The target is a DUF7758 domain-containing protein from Strongyloidea: MVYSDVPKEELAIYADALLHCFHQANSLTRNAAPVLKPNSRRTVWKGVQMAYTELLRVGAKNYPSYHPERIALLDDLAYLCHLYADICDQATVTICMIEAARARASDEKLDEMDRIKTAQRLKEIDHHLLECRRLQRLQELRTTKTKKPCKLKRLWKLIFRRSKPCK

The starting design is a minibinder of 71 residues: MTRIERFEELLRKFLSARQDDPDELREAWDKAKDEFDDALFEIADSSGDPEELGQVFTVFGEIFQEFLKRY

Predicted complex (target, then binder):
Amino acid sequence: MVYSDVPKEELAIYADALLHCFHQANSLTRNAAPVLKPNSRRTVWKGVQMAYTELLRVGAKNYPSYHPERIALLDDLAYLCHLYADICDQATVTICMIEAARARASDEKLDEMDRIKTAQRLKEIDHHLLECRRLQRLQELRTTKTKKPCKLKRLWKLIFRRSKPCK
Amino acid sequence: MTRIERFEELLRKFLSARQDDPDELREAWDKAKDEFDDALFEIADSSGDPEELGQVFTVFGEIFQEFLKRY
Repeated sequence: MVYSDVPKEELAIYADALLHCFHQANSLTRNAAPVLKPNSRRTVWKGVQMAYTELLRVGAKNYPSYHPERIALLDDLAYLCHLYADICDQATVTICMIEAARARASDEKLDEMDRIKTAQRLKEIDHHLLECRRLQRLQELRTTKTKKPCKLKRLWKLIFRRSKPCK
Repeated sequence: MTRIERFEELLRKFLSARQDDPDELREAWDKAKDEFDDALFEIADSSGDPEELGQVFTVFGEIFQEFLKRY
């Protein structure tokens, strides 16, 4: 039986229920981003990564890359990447960029109205992913600059033989 | 029972209920939908615990993965 033999109609109802709960949780997660502490943001992101990885995999099995539902999921994930840029993993950002590129390469298969909507959504996805990368790049530069002054400060103390130990 | 445990219980209960008739399954979802929304709003209204909100997505991801392994 049971799950492997589930009729298509039942499977669709389960999928709709899971997507509904996911969209509600996604909305709450977006609203929470500015107030979460770093450890909470990491916990949230781990759940996001797990859920979206499976949704993207299922979408790739059932729909072409330009399908509106796949693009909608991609937009949701890209937005979360932007809001959680401080802890978002590079692999997830890269996957989003690849999927967006695949959708863009195949968009001529849509009618004109759907193509316009898809192009607009893909612009939003690009915006979020570029902002995520920009924020991550700035974070890396700030971390590097902070560490470099610390090392130079330690070397400076050594050269001038300060009376107080660094330890 | 915590709010996260209630959310998890509601979701697992629906997914395990196993209605063989699609019309009965849709009716069961229509009844359960408001309970899911209420559970999520209770977590959002408690807003004083960001870790609880962060756990919603972790619980959902775990259940979703378990569900998809069966298909």

The site is largely helical. Binder helices 1 and 2 lie along the target stretch from Glu9 to Leu28, while binder helix 3 covers target Leu18, Phe22 and Ala25 and reaches across to the target stretch from Gly47 to Val58. The structures and binding outcomes that follow are all computed predictions, with no experimental measurement behind them. Each design is compared with the parent, meaning the best design so far, and residues belong to the binder unless marked as the target's.

We begin with Leu15Tyr/Lys69Arg. Leu15, in helix 1, rests against target Tyr14 and Leu18, while Lys69, in helix 3, has no lasting partner. Under these substitutions, predicted affinity moves upward, and this design becomes the parent. Tyr15 keeps the packing and adds hydrogen bonds to the backbone of the same target residues, whereas Arg69 still makes no stable contact. Tyrosine, which combines a flat ring with a hydroxyl, is the likelier contributor, though the two changes are not tested apart.

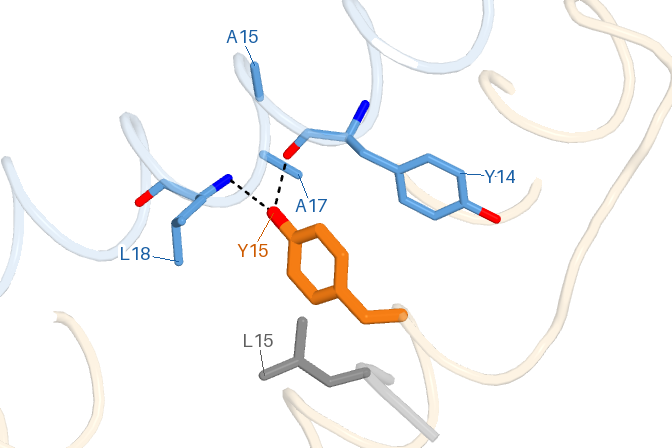
Leu15Tyr is shown beside target Tyr14, Ala17 and Leu18, with the old side chain gray, the new one orange and target residues blue. Here and below, any dashes link polar atoms that lie close in one sampled model; the description keeps to bonds found in a majority of the models.

Phe57Leu/Gln65Ala alters helix 3. Phe57 lies among target Phe22, Ala25, Thr29, Gly47, Val48, Ala51 and Tyr52, and Gln65 hydrogen-bonds to target Glu54. The mutant is expected to bind less avidly than the parent and is set aside. Leu57 no longer reaches target Gly47, Ala51 or Tyr52, and Ala65 touches target Glu54 without bonding to it. Either loss could matter in this parent's arrangement.

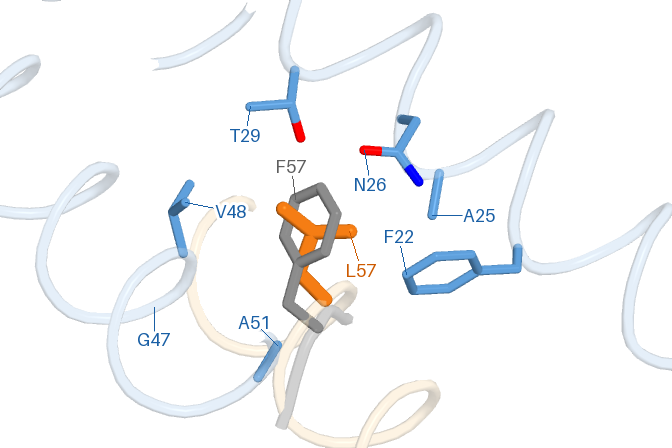
Phe57Leu is shown among target Phe22, Ala25, Thr29, Val48 and Ala51.

Next is Phe41Asp/Phe60Tyr/Arg69Lys. Phe41, in helix 2, contacts target Leu28; Phe60, in helix 3, covers target Cys21, Phe22 and Ala25; Arg69 has no regular partner. With these in place, the target is predicted to be engaged far worse than by the parent, which we keep. The model cannot place this binder reliably, so we have no new contacts to read. Putting a carboxylate or a hydroxyl against nonpolar surface is a plausible cost, since both must shed water to be buried.

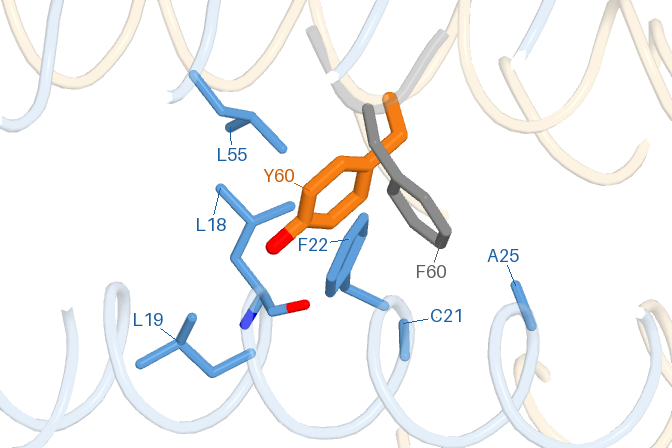
Phe60Tyr is laid onto the parent's pose near target Cys21, Phe22 and Ala25.

In Leu11Tyr/Pro22Ile/Asp37Glu, the old Leu11 of helix 1 only grazes target Cys21. In helix 2, Pro22 meets target Glu9 and Glu10, and Asp37 hydrogen-bonds to target His20. Computed affinity moves sharply downward, and the parent stands. No dependable complex emerges to explain why. Extra bulk at 11, loss of proline near the start of a helix and a longer acid at 37 are all candidates.

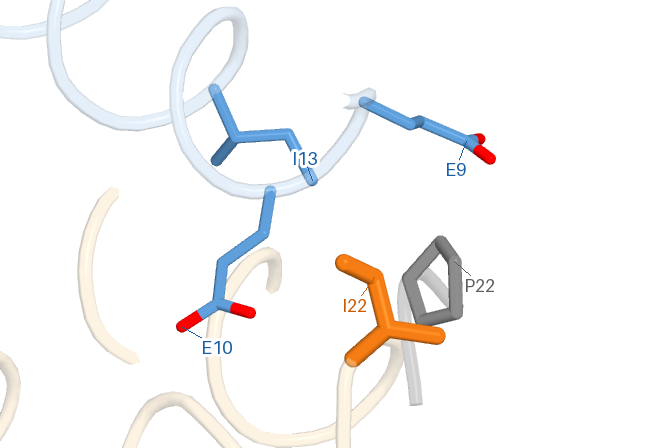
Pro22Ile is shown with target Glu9, Glu10 and Ile13.

Tyr15Gln/Phe41Ala replaces the tyrosine bonded to the backbone of target Tyr14 and Leu18, along with the ring against target Leu28. This mutant is expected to bind far less avidly than the parent and is dropped. Its position on the target is unresolved. Glutamine can still form hydrogen bonds, but neither new residue offers an aromatic face, so lost packing is a reasonable inference.

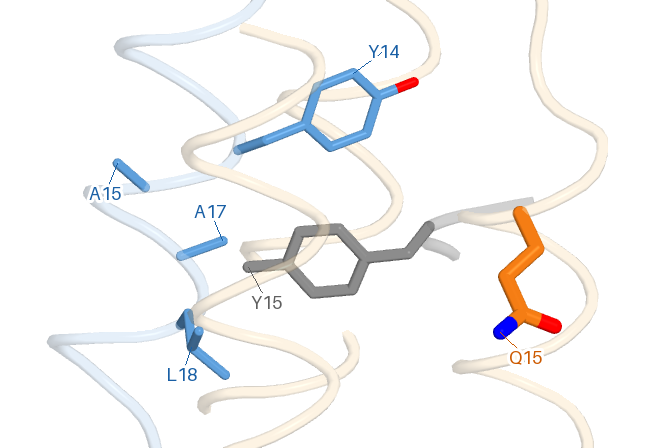
Tyr15Gln is laid onto the parent's pose beside target Tyr14, Ala17 and Leu18.

Arg18Lys/Tyr71Leu changes two loop residues. Arg18 brushes target Tyr14, and the terminal Tyr71 has no persistent contact in this parent. With the pair in place, modelled engagement is far worse, so neither is kept. There is no trustworthy bound structure, and the parent's sparse contacts here do not explain so large a fall.

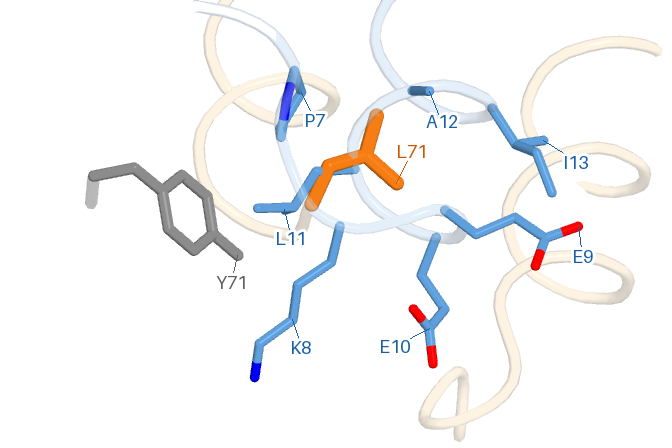
Tyr71Leu is laid onto the parent's pose near target Glu10, Leu11 and Ala12.

Phe36Asp/Tyr71Met changes the same terminal residue together with Phe36, which projects from helix 2 onto target Cys21. Under these substitutions, predicted affinity falls steeply, and the parent is retained. The binder finds no well-defined placement. Aspartate probably suits this nonpolar spot poorly, but Tyr71 is again replaced, so we cannot assign the cost to position 36.

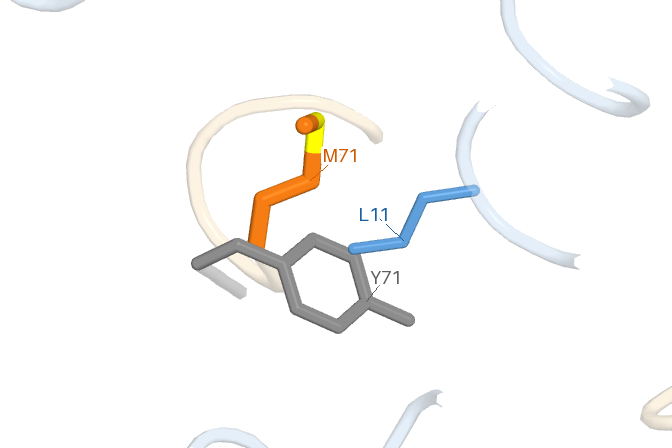
Tyr71Met is shown with target Leu11.

Phe14Ile/Phe36Arg exchanges the helix 1 ring lying on target Tyr14 and Ala17, as well as the ring on target Cys21. The mutant is predicted to bind much less avidly than the parent and is discarded. Its contacts cannot be established. Both charges have now fared badly at 36, which is consistent with a need for a nonpolar residue, although each came with another substitution.

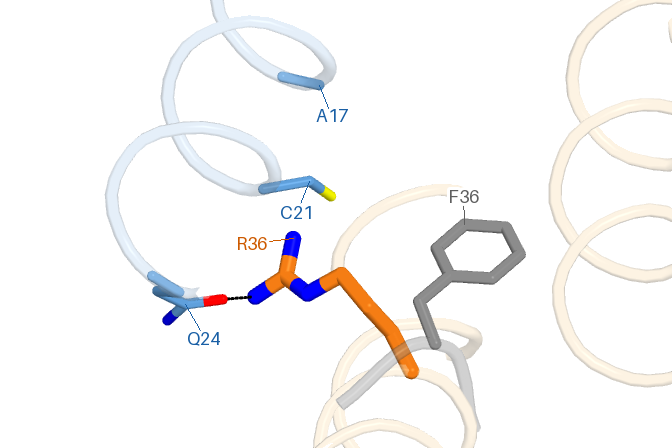
Phe36Arg is shown with target Ala17, Cys21 and Gln24.

Now take Phe14Val/Asp20Lys/Phe67Trp. Phe14 lies on target Tyr14 and Ala17, the loop residue Asp20 just reaches target Glu10, and Phe67 in helix 3 meets target Leu11 and Tyr14. The target is predicted to be engaged far worse than by the parent, which stays. No clear binding geometry results. Lysine near a glutamate looks favorable, but any benefit may be outweighed by tryptophan's bulk or by valine, which is small and, being beta-branched, a poor helix former.

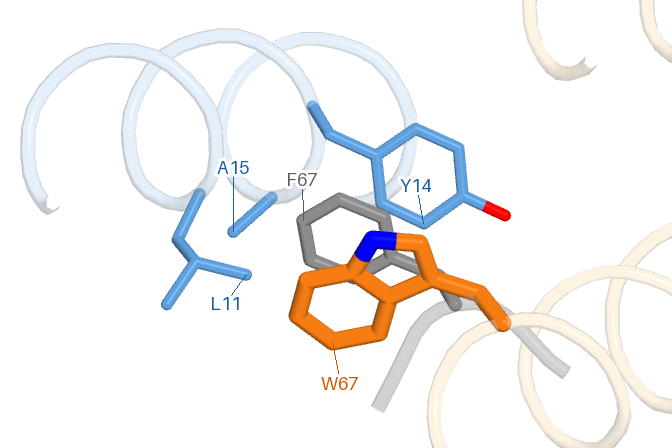
Phe67Trp is shown with target Leu11, Tyr14 and Ala15.

Gly61Tyr/Phe64Ile/Leu68Ala runs along one face of helix 3. Gly61 has no consistent contact, Phe64 sits against target Leu18, Leu55 and Val58, and Leu68 also touches target Val58. Under these substitutions, predicted affinity moves strongly upward, giving a new parent. Tyr61 reaches target Met50, Ala51 and Glu54; Ile64 meets target Phe22, Glu54 and Leu55; Ala68 stays on target Val58. Replacing glycine probably fills unused space and steadies the helix, while smaller neighbors may let it settle. The credit belongs to the set.

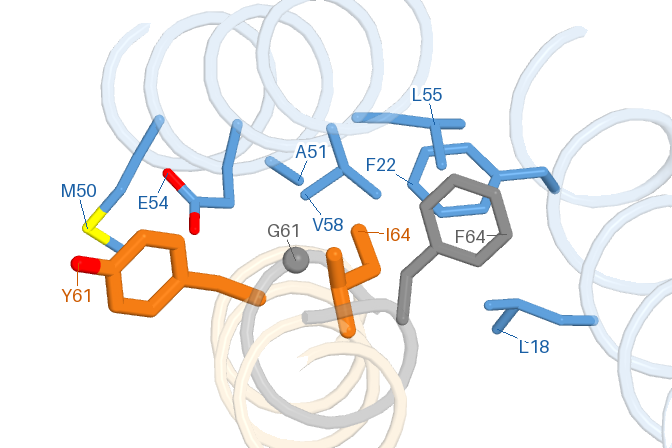
Phe64Ile and Gly61Tyr are shown with target Phe22, Met50, Ala51, Glu54 and Leu55.

In Phe36Leu/Phe57Leu/Arg70Lys, the old Phe36 contacts target Cys21, Phe57 lies among target Phe22, Ala25, Gly47, Val48, Ala51 and Tyr52, and Arg70, late in helix 3, skims target Tyr14. The mutant is expected to bind more avidly than the parent and replaces it. The binder shifts: Leu57 now meets target Leu28 and Val44, Phe7 gains target Cys21, and Tyr15 gains target Ala17. Leu36 only brushes target Cys21, as Lys70 does target Met1 and Tyr3. Phe57Leu belonged to a losing design earlier, so its value may depend on context, perhaps on having Tyr61 one turn away.

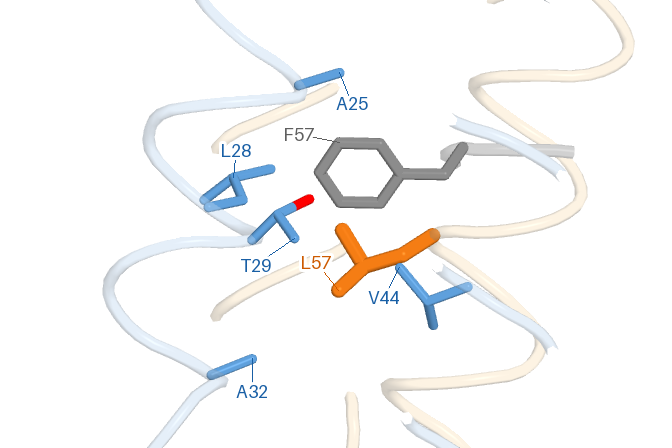
Phe57Leu is shown near target Leu28, Thr29 and Val44, with the old binder laid onto the new pose.

Phe60Leu/Gln65Ala follows. In the shifted parent, Phe60 hardly reaches target Leu28, and Gln65 rests on target Met50 and Ala51. With this pair in place, modelled engagement is better than the parent's, and both are carried forward. Leu60 contacts target Ala25 and Ala65 keeps the glutamine's partners, while Tyr61 gains target Thr29 and Ile64 gains target Phe22. Smaller side chains plausibly let helix 3 seat more closely. Notice that Gln65 no longer had its hydrogen bond to target Glu54 to lose.

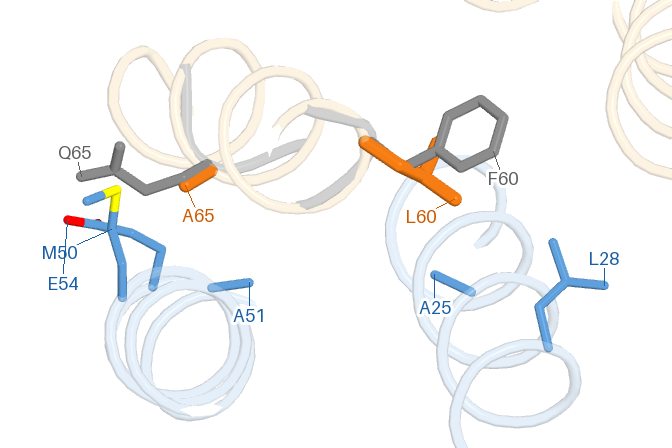
Gln65Ala and Phe60Leu are shown with target Ala25, Leu28, Met50 and Ala51.

Arg26Lys/Gly54Arg changes a helix 2 arginine lying on target Ile13 and a helix 3 glycine in faint contact with target Leu36, Ser40 and Val44. Computed affinity moves downward, and we keep the parent. Lys26 scarcely reaches target Ile13, Arg54 meets target Thr43, and the binder moves, gaining some contacts but separating Phe7 from target Cys21 and Leu53 from target Ala32. A long side chain at 54 may push it into a less favorable seat.

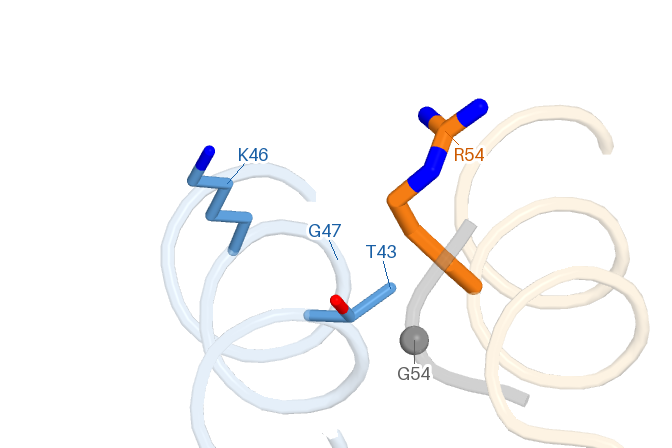
Gly54Arg is shown near target Thr43, Lys46 and Gly47, with the old binder laid onto the new pose.

In Asp20Ser/Leu60Arg/Ile64Val, the old Asp20 grazes target Glu10, Leu60 sits on target Ala25, and Ile64 covers target Cys21 and Phe22. The mutant is expected to bind far less avidly than the parent and is not adopted. Ser20 has no stable partner, Arg60 hydrogen-bonds to the backbone of target Cys21 and lies on target Phe22 and Ala25, and Val64 meets target Phe22 and Leu55. Tyr15 loses its bond to target Tyr14. Arginine's new bond probably does not repay placing a charge in nonpolar surroundings.

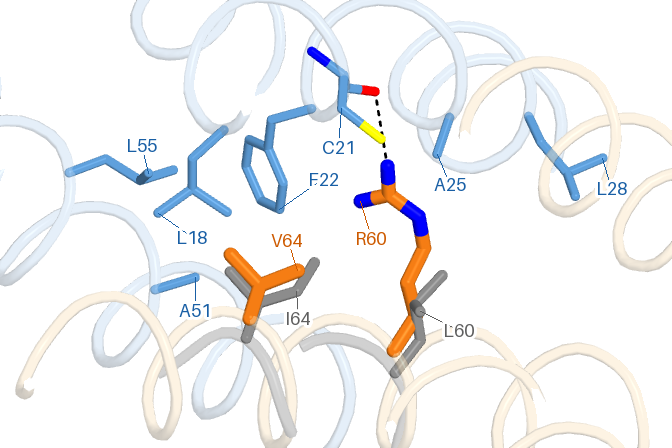
Ile64Val and Leu60Arg are shown with target Cys21, Phe22, Ala25 and Leu55.

Phe14Gln/Leu57Asn puts amides where Phe14 meets target Tyr14 and Leu57 meets target Leu28 and Val44. With these in place, the target is predicted to be engaged far worse, and the parent remains. The binder repositions, with Gln14 just skimming target Tyr14 and Asn57 hydrogen-bonding to target Thr29 beside target Gly47 and Val48. Here too, a new polar bond seems a poor exchange for hydrophobic packing.

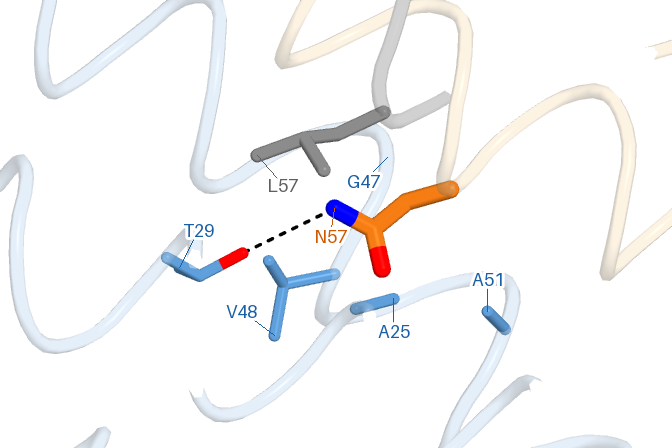
Leu57Asn is shown near target Thr29, Gly47 and Val48, with the old binder laid onto the new pose.

Consider Tyr15Val/Pro22Asn. Tyr15 contacts target Met1, Tyr14, Ala17 and Leu18 and bonds to the target backbone, while Pro22 lies against target Glu9 and Glu10. Under this pair, predicted affinity moves far downward, so the parent is kept. Val15 only brushes target Ala17 and Cys21, Asn22 holds no contact, and Leu25 comes away from target Glu10 and Ile13. Valine has neither tyrosine's reach nor its hydroxyl, and together the substitutions appear to loosen this end of the interface.

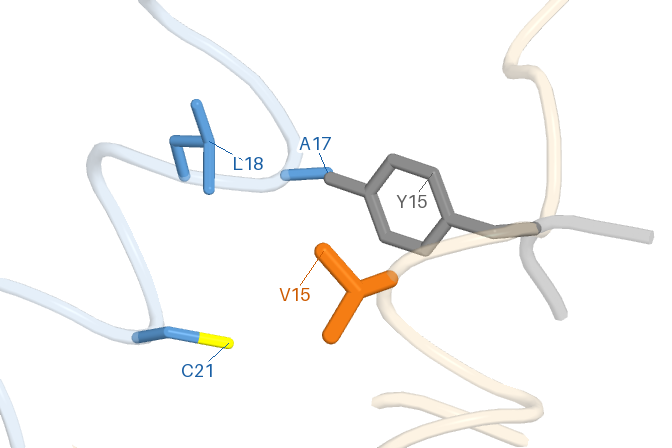
Tyr15Val is shown near target Ala17, Leu18 and Cys21, with the old binder laid onto the new pose.

The best design, predicted to bind far better than the start, carries Leu15Tyr/Phe36Leu/Phe57Leu/Phe60Leu/Gly61Tyr/Phe64Ile/Gln65Ala/Leu68Ala/Lys69Arg/Arg70Lys.

Its sequence is: MTRIERFEELLRKFYSARQDDPDELREAWDKAKDELDDALFEIADSSGDPEELGQVLTVLYEIIAEFARKY

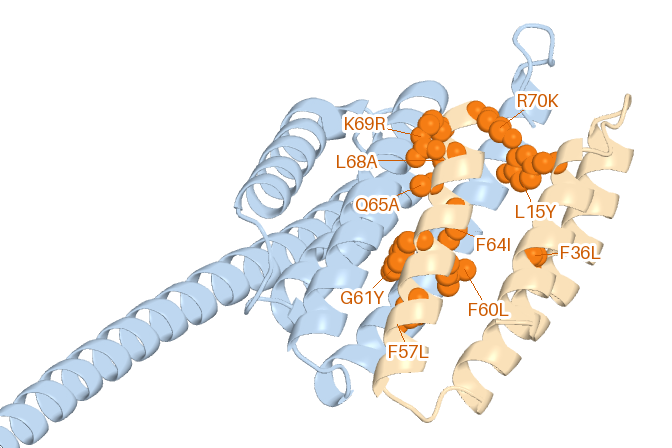
The whole final complex is shown with the target pale blue, the binder pale orange and side chains that differ from the start as orange spheres.

What does this target want from a binder? The predictions favor tyrosines that both pack and hydrogen-bond. Tyr15 bonds to the backbone of target Tyr14 and Leu18. Tyr61 occupies the hollow where Phe57 began, among target Phe22, Ala25, Gly47, Val48 and Ala51, and bonds to target Asn26 and Thr29. Tyr71 ends up between target Leu11 and Val58, bonding to target Asn62. Around Tyr61, the favored combination is compact and nonpolar: leucine at 57 and 60, isoleucine at 64, and alanine at 65 and 68. The best model also keeps Phe14 on target Tyr14 and Pro22 on target Glu9 and Glu10, with Asp37 bonded to target His20 and Gln24 and Arg69 in a salt bridge with target Glu54.

The predictions disfavor designs with charge at 36 or 60, amides at 14 and 57, arginine at 54, or loss of the rings at 14, 15, 41 and 71. Because the substitutions came in groups, these preferences describe combinations, and the side chain favored at one position can change with its neighbors.